Student: What surface does this minibinder cover?

Tutor: It lies across strands and adjoining loops of a bacterial MIP18 family-like domain-containing protein, where aromatic side chains sit among charged and polar ones. Every structure and binding outcome here is computed, and none is measured.

Student: The target sequence is: METTTLTEAELKEEIVKAIKRVYDPEIPVDVYELGLIYDLKIFPVNNVYVSMTLTSPSCPSAGTLPGEVEQRIREVEGVNDVSLELTFDPPYTTEMMSEEARLELGFM

The 66-residue starting binder is: QIPRAMQVRMKAERWGPSLNDAEAEALVESMVDFALEDPDFPMSRDEARRDLRRVVREIRAEAARQ

Folding the sequences together gives this model.
Amino acid sequence: METTTLTEAELKEEIVKAIKRVYDPEIPVDVYELGLIYDLKIFPVNNVYVSMTLTSPSCPSAGTLPGEVEQRIREVEGVNDVSLELTFDPPYTTEMMSEEARLELGFM
Amino acid sequence: QIPRAMQVRMKAERWGPSLNDAEAEALVESMVDFALEDPDFPMSRDEARRDLRRVVREIRAEAARQ
């Protein structure tokens, strides 16, 4: 029974949980469900690459939100280093939201 | 916004110096997969692998001299 060693898949699950603790300041949905995470990859040895965007290129949170995502990933046990790329290509659209997020926002 | 070719170079420089031989080979394979996700990447898989092996080896050798 392994209590402290995670597979790559298990590590990725923990990283996703950490990312889901970060919320967009204007939309009451976590950044993962919003579709702001364009790519998430684990490189040897437990080095994490994340590519993300913002809901708008002129968003005032551009200076803080990427740092919050990066910090939450760094806090996951087993993560060695984090490299975060902020990108606006492709441009964000609401079609990138999860189906669950779209339903919740439409009923509120 | 950052081209894939530049990104793989940055990853090699950032994470390559601390790796042993087996880990370095794993990094090369991961970078090849990453690069080829870009349909416009200018190399075949075999060309990319050879180039990235050379780059990682050079970076590790440079780090060892310091």
């Amino acid at each position: 029974m392994e209590t402290t060693t995670l597979t790559e898949a298990e590590l990725k699950e923990e990283i996703v949980k950490a990312i889901k603790r970060v919320y967009d300041p204007e939309i009451p949905v976590d950044v993962y469900e919003l579709g702001l995470i364009y790519d998430l990859k684990i490189f040897p040895v437990n080095n994490v690459y994340v590519s993300m965007t913002l809901t708008s290129p002129s968003c005032p949170s551009a200076g803080t939100l990427p740092g919050e995502v990066e910090q939450r990933i760094r806090e996951v046990e087993g993560v060695n280093d984090v490299s975060l790329e902020l990108t606006f290509d492709p441009p964000y659209t609401t079609e990138m939201m999860s189906e669950e997020a779209r339903l919740e926002l439409g009923f509120m | 916004q950052i081209p894939r070719a530049m990104q793989v170079r940055m990853k090699a420089e950032r994470w390559g110096p601390s790796l042993n031989d087996a880990e370095a080979e794993a990094l090369v394979e991961s970078m090849v997969d990453f690069a080829l996700e870009d349909p416009d990447f200018p190399m075949s898989r075999d060309e990319a692998r050879r180039d990235l092996r050379r780059v990682v080896r050079e970076i590790r050798a440079e780090a060892a001299r310091q």

Taking all mutations to be in the binder, what does Glu37Trp in helix 2 do?

Tutor: Predicted binding is greatly reduced. Glutamate forms a salt bridge with target Lys41, despite the like charge of target Asp39 nearby. Tryptophan rests against Asp39, which apparently cannot replace the charge pairing.

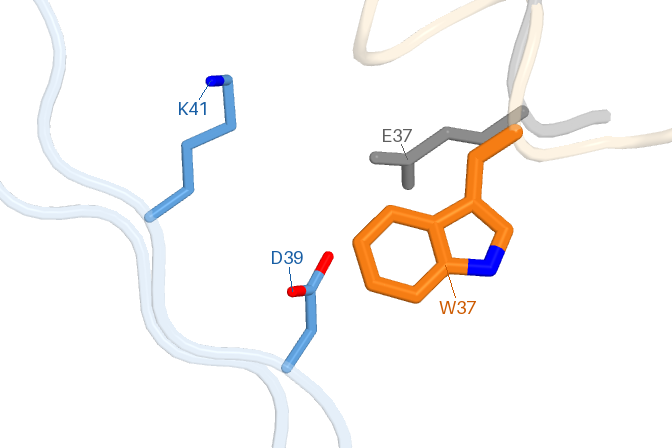
Glu37Trp beside target Asp39 and Lys41, with the old side chain gray, the new one orange and target residues blue. In every panel, a dashed line is a polar contact in that particular model; some don't hold up in repeat predictions, and the text doesn't count them.

Student: And Trp15His, in helix 1?

Tutor: That design is far inferior by the score. Tryptophan lies against target Phe43, Asn47 and Ser83 and hydrogen-bonds to Asp81. With histidine, the binder has no reliable placement, perhaps because the smaller, more polar ring cannot cover this patch.

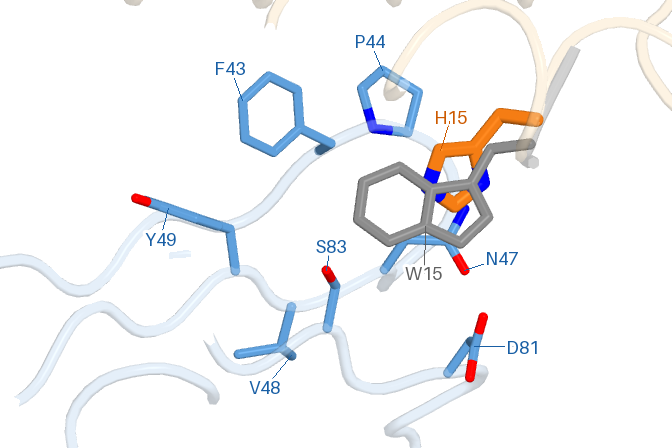
Trp15His laid onto the earlier pose, near target Phe43, Asn47 and Asp81.

Student: What about Lys11Leu, one turn away?

Tutor: Predicted binding is improved, and this becomes the parent sequence, the basis for subsequent mutations and comparisons. Both side chains touch target Phe43 and Tyr49, but uncharged leucine probably suits those rings better. Binder Gln7 also gains a hydrogen bond to target Glu85, and binder Trp15 now reaches target Val48 and Tyr49.

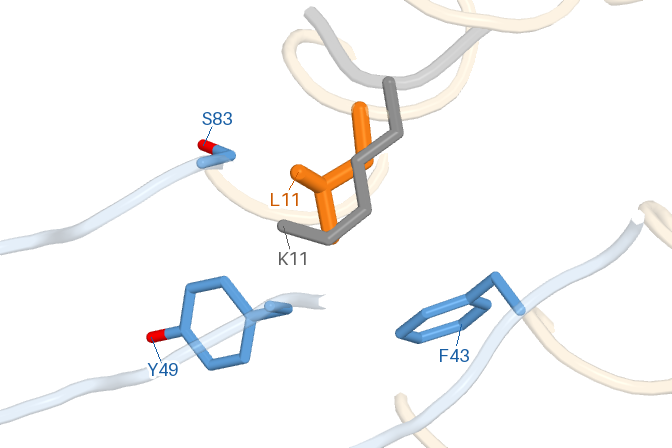
Lys11Leu with target Phe43 and Tyr49.

Student: How does Arg14Gln, also in helix 1, fare?

Tutor: Predicted binding is essentially unchanged, so the parent sequence stays. Glutamine keeps the hydrogen bond to the backbone of target Val82, loses contact with Ser83, and trades the Asp81 salt bridge for a hydrogen bond. Relief of repulsion from target Arg74 may offset the losses.

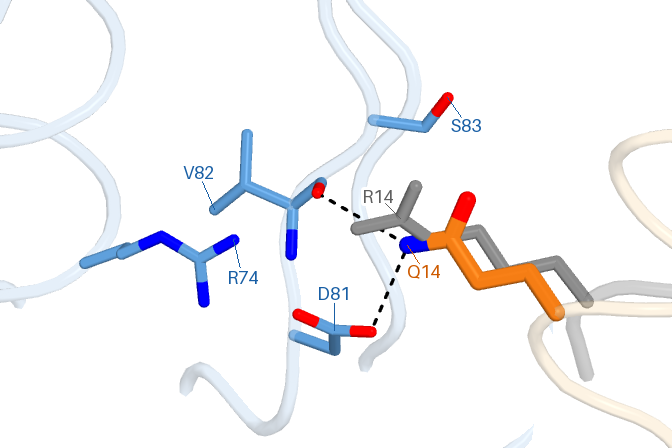
Arg14Gln among target Arg74, Asp81 and Val82.

Student: What happens with Trp15Asn?

Tutor: It is predicted to destabilize the complex severely, and no dependable binding arrangement emerges. Asparagine can form hydrogen bonds, but presumably lacks the broad surface that tryptophan spreads over target Phe43 and its neighbors.

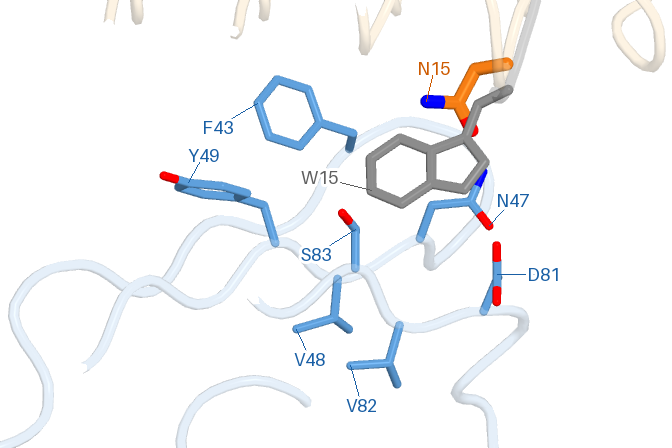
Trp15Asn superimposed on the earlier pose, with target Phe43, Tyr49 and Asp81.

Student: And Ile2Gln + Glu37Phe?

Tutor: The predicted effect is negative. Binder position 2, in a loop, only grazes target Glu85 either way. Phenylalanine gives up the salt bridge to target Lys41 and finds no lasting partner, although binder Arg4 now pairs with target Asp39. The lost bridge is a plausible cause, but the mutations are not separated.

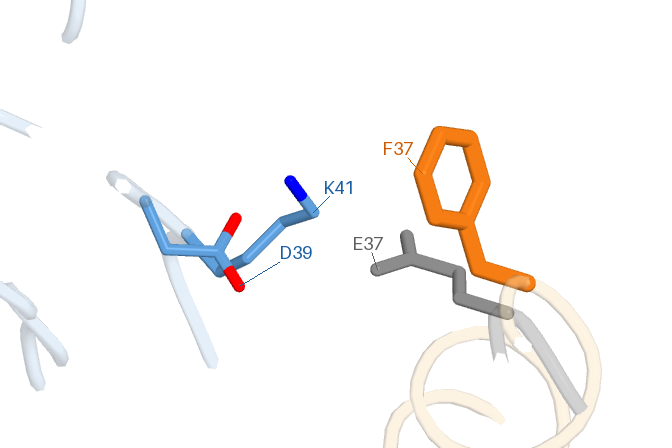
Glu37Phe near target Asp39 and Lys41.

Student: What about Gln7Asn + Arg14Ile, both in helix 1?

Tutor: Predicted binding is sharply reduced. Asparagine retains the hydrogen bonds to target Tyr49 and Glu85. Isoleucine, being nonpolar, loses the bonds to target Asp81 and Val82 and only brushes the surface. New contacts from binder Arg4 and Phe34 to target Asp39 apparently do not compensate.

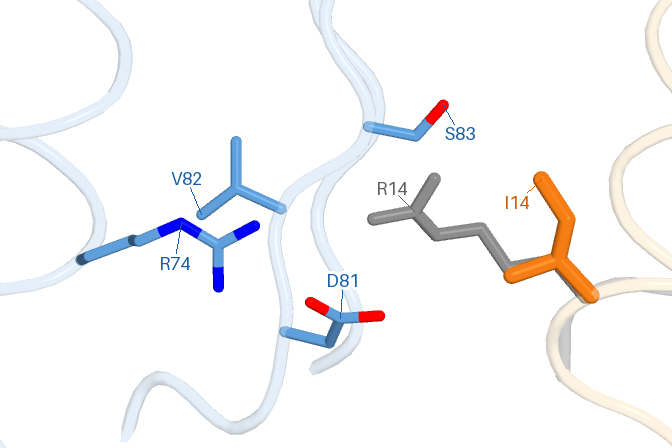
Arg14Ile with target Asp81, Val82 and Ser83.

Student: What does Met31Leu do in helix 2?

Tutor: This design is superior by the score and becomes the parent sequence. Both residues sit against target Phe43, so the contacts alone do not explain the gain. Leucine is less flexible and may cost less to hold in place.

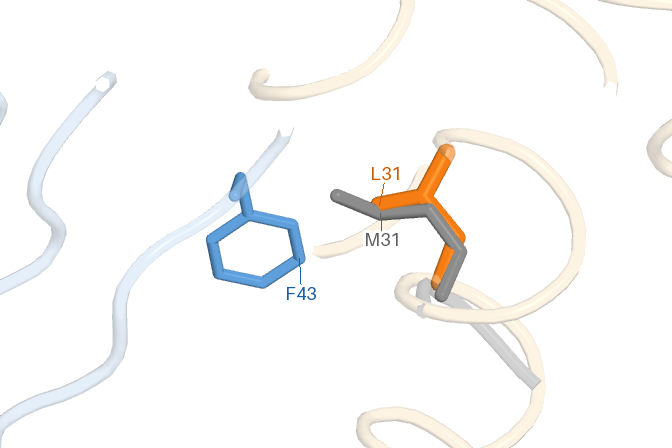
Met31Leu beside target Phe43.

Student: And Glu23Phe, earlier in that helix?

Tutor: The predicted effect is strongly negative. Glutamate leans on target Val45, whereas the mutant cannot be placed with confidence. A nonpolar ring might seem a natural partner for valine, and that contact leaves the result unexplained.

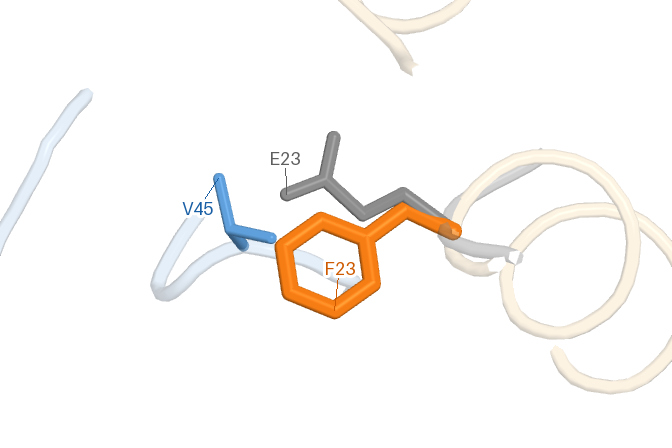
Glu23Phe laid onto the earlier pose, near target Val45.

Student: How about Glu23Arg + Leu31Phe?

Tutor: By the score, it is far inferior. Arginine still touches target Val45, and phenylalanine still meets target Phe43. The charge reversal, the bulkier ring or both could be responsible.

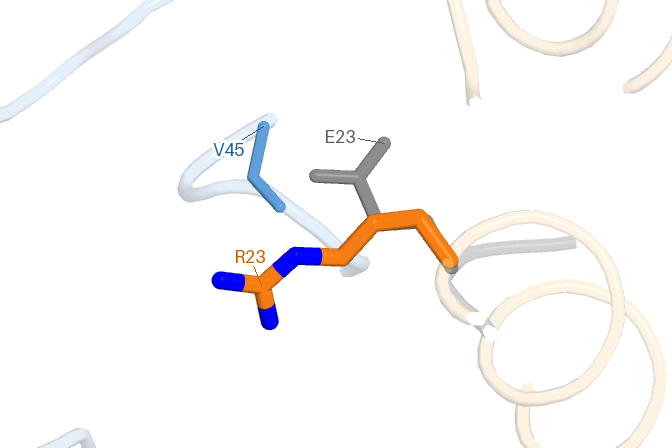
Glu23Arg next to target Val45.

Student: What comes of Trp15Phe?

Tutor: The predicted effect is about neutral, and the parent sequence keeps tryptophan. Phenylalanine covers much of the same patch, though without the hydrogen bond to target Asp81 or the Tyr49 contact, and binder Arg14 loses touch with target Ser83. This suggests that a hydrophobic aromatic face matters more here than the hydrogen bond.

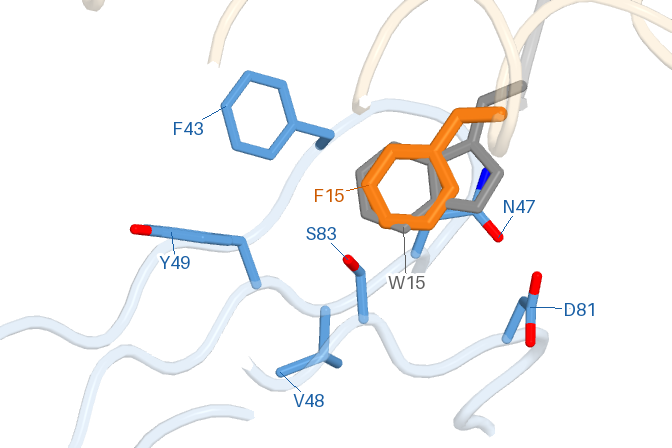
Trp15Phe among target Phe43, Tyr49 and Asp81.

Student: And Gln1Val + Leu31Arg?

Tutor: The pair is predicted to destabilize the complex greatly. In the parent sequence, Gln1 touches target Asp89 and Leu31 touches target Phe43, but the mutant has no trustworthy pose. A charge in the nonpolar patch is a likely problem, although valine may contribute.

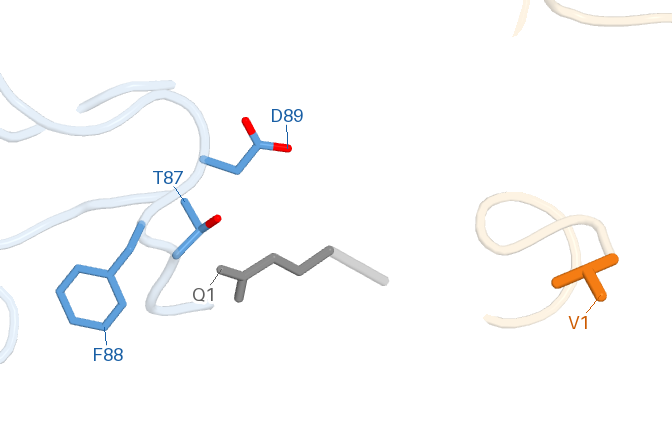
Gln1Val overlaid on the earlier pose, with target Thr87, Phe88 and Asp89.

Student: What about Leu27Phe, in helix 2?

Tutor: It is roughly level by the score and is not carried forward. Leucine only skims target Phe43 and Pro44, while phenylalanine settles against both. Fuller contact need not improve predicted binding.

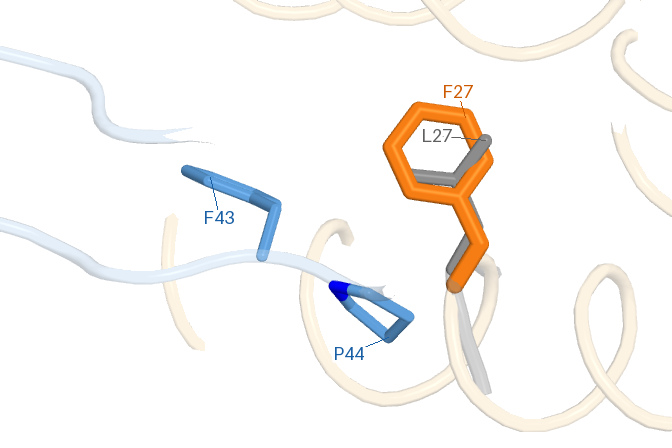
Leu27Phe beside target Phe43 and Pro44.

Student: And Phe34Ile, further along?

Tutor: Predicted binding is much reduced. Both residues contact target Lys41, Phe43 and Tyr49, so no missing partner explains it. A flat ring may fit this aromatic surface better than a smaller, branched side chain.

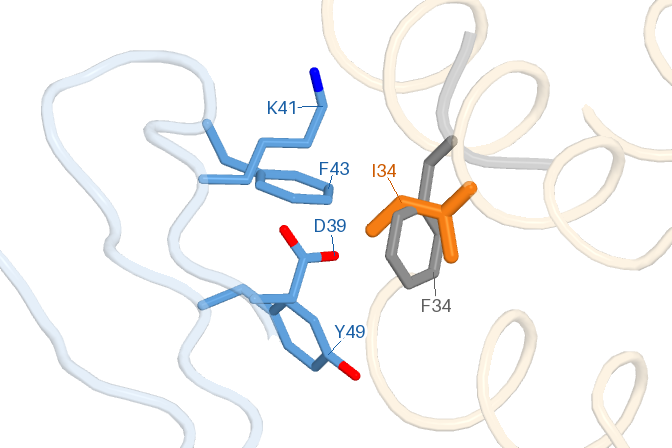
Phe34Ile with target Lys41, Phe43 and Tyr49.

Student: How does Gln7Ala + Trp15Thr compare?

Tutor: It has a large negative predicted effect, and the binder's placement becomes uncertain. Alanine cannot make glutamine's hydrogen bonds to target Tyr49 and Glu85, and threonine has no ring to offer target Phe43. The result fits the other polar replacements of Trp15, but either mutation could contribute.

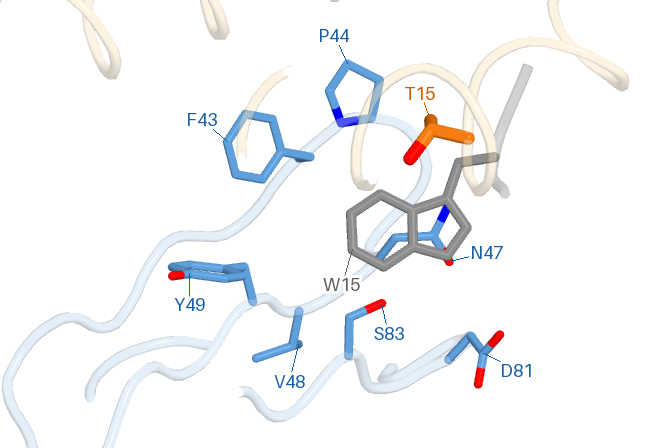
Trp15Thr near target Phe43, Tyr49 and Asp81.

Student: What does Gln7Asn do alone?

Tutor: Predicted binding is about unchanged, and glutamine stays. The shorter amide still hydrogen-bonds to target Tyr49 and Glu85. That points to Arg14Ile as the damaging half of the earlier pair, although the parent sequence now differs at position 31.

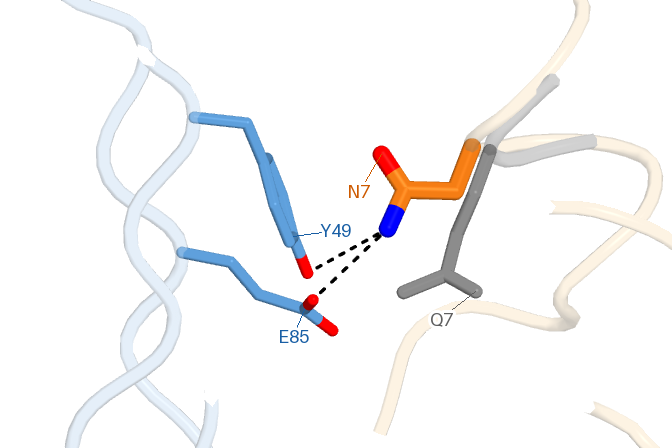
Gln7Asn with target Tyr49 and Glu85.

Student: And Gln1Ser + Leu52Ile?

Tutor: Together they are predicted to stabilize the complex, and both enter the parent sequence. Serine, in the opening loop, keeps the contact with target Asp89 and adds a hydrogen bond to it. Binder position 52, in helix 3, has no persistent target contact before or after, and binder Phe34 loses contact with target Lys41. The new bond may help, but neither mutation can be credited alone.

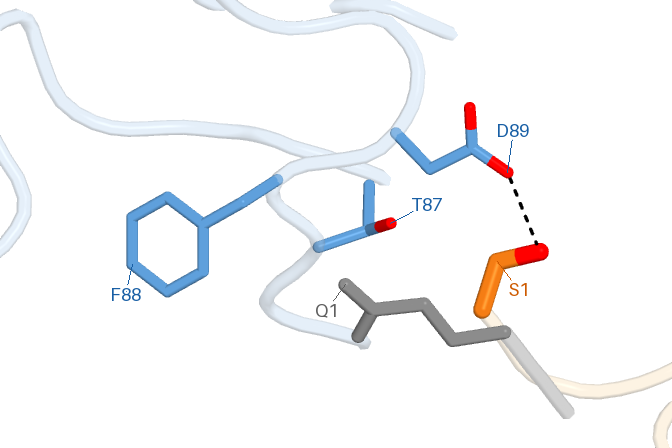
Gln1Ser beside target Thr87, Phe88 and Asp89.

Student: Which design is best overall?

Tutor: Gln1Ser + Lys11Leu + Met31Leu + Leu52Ile, which is far superior to the start by the score and has a confidently predicted interface. Its sequence is: SIPRAMQVRMLAERWGPSLNDAEAEALVESLVDFALEDPDFPMSRDEARRDIRRVVREIRAEAARQ

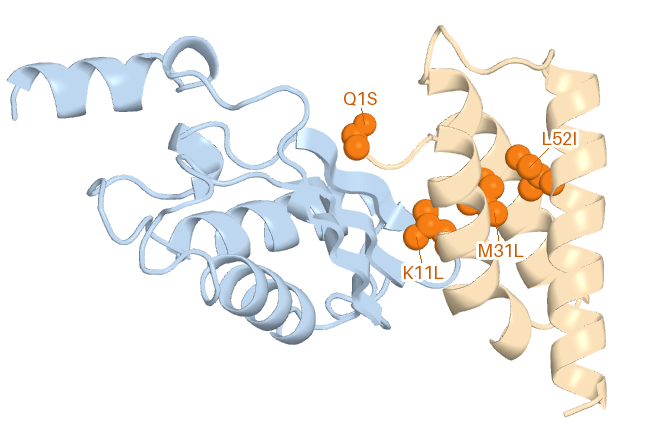
The whole final complex, with the target pale blue, the binder pale orange and side chains that differ from the start as orange spheres.

Student: So what does this target want from a binder?

Tutor: The predictions favor a nonpolar center over target Phe43 and Tyr49, built from leucines at binder positions 11 and 31, phenylalanine at 34, and tryptophan or phenylalanine at 15.

Around it they favor polar partners: an amide at binder position 7 for target Tyr49 and Glu85, arginine or glutamine at 14 for target Asp81 and the Val82 backbone, glutamate at 37 for target Lys41, and possibly serine at 1 for target Asp89.

They disfavor smaller polar residues at binder position 15, isoleucine at 34, and aromatic replacements for Glu23 or Glu37. On evidence from paired mutations, isoleucine at 14 and arginine at 31 are probably also best avoided.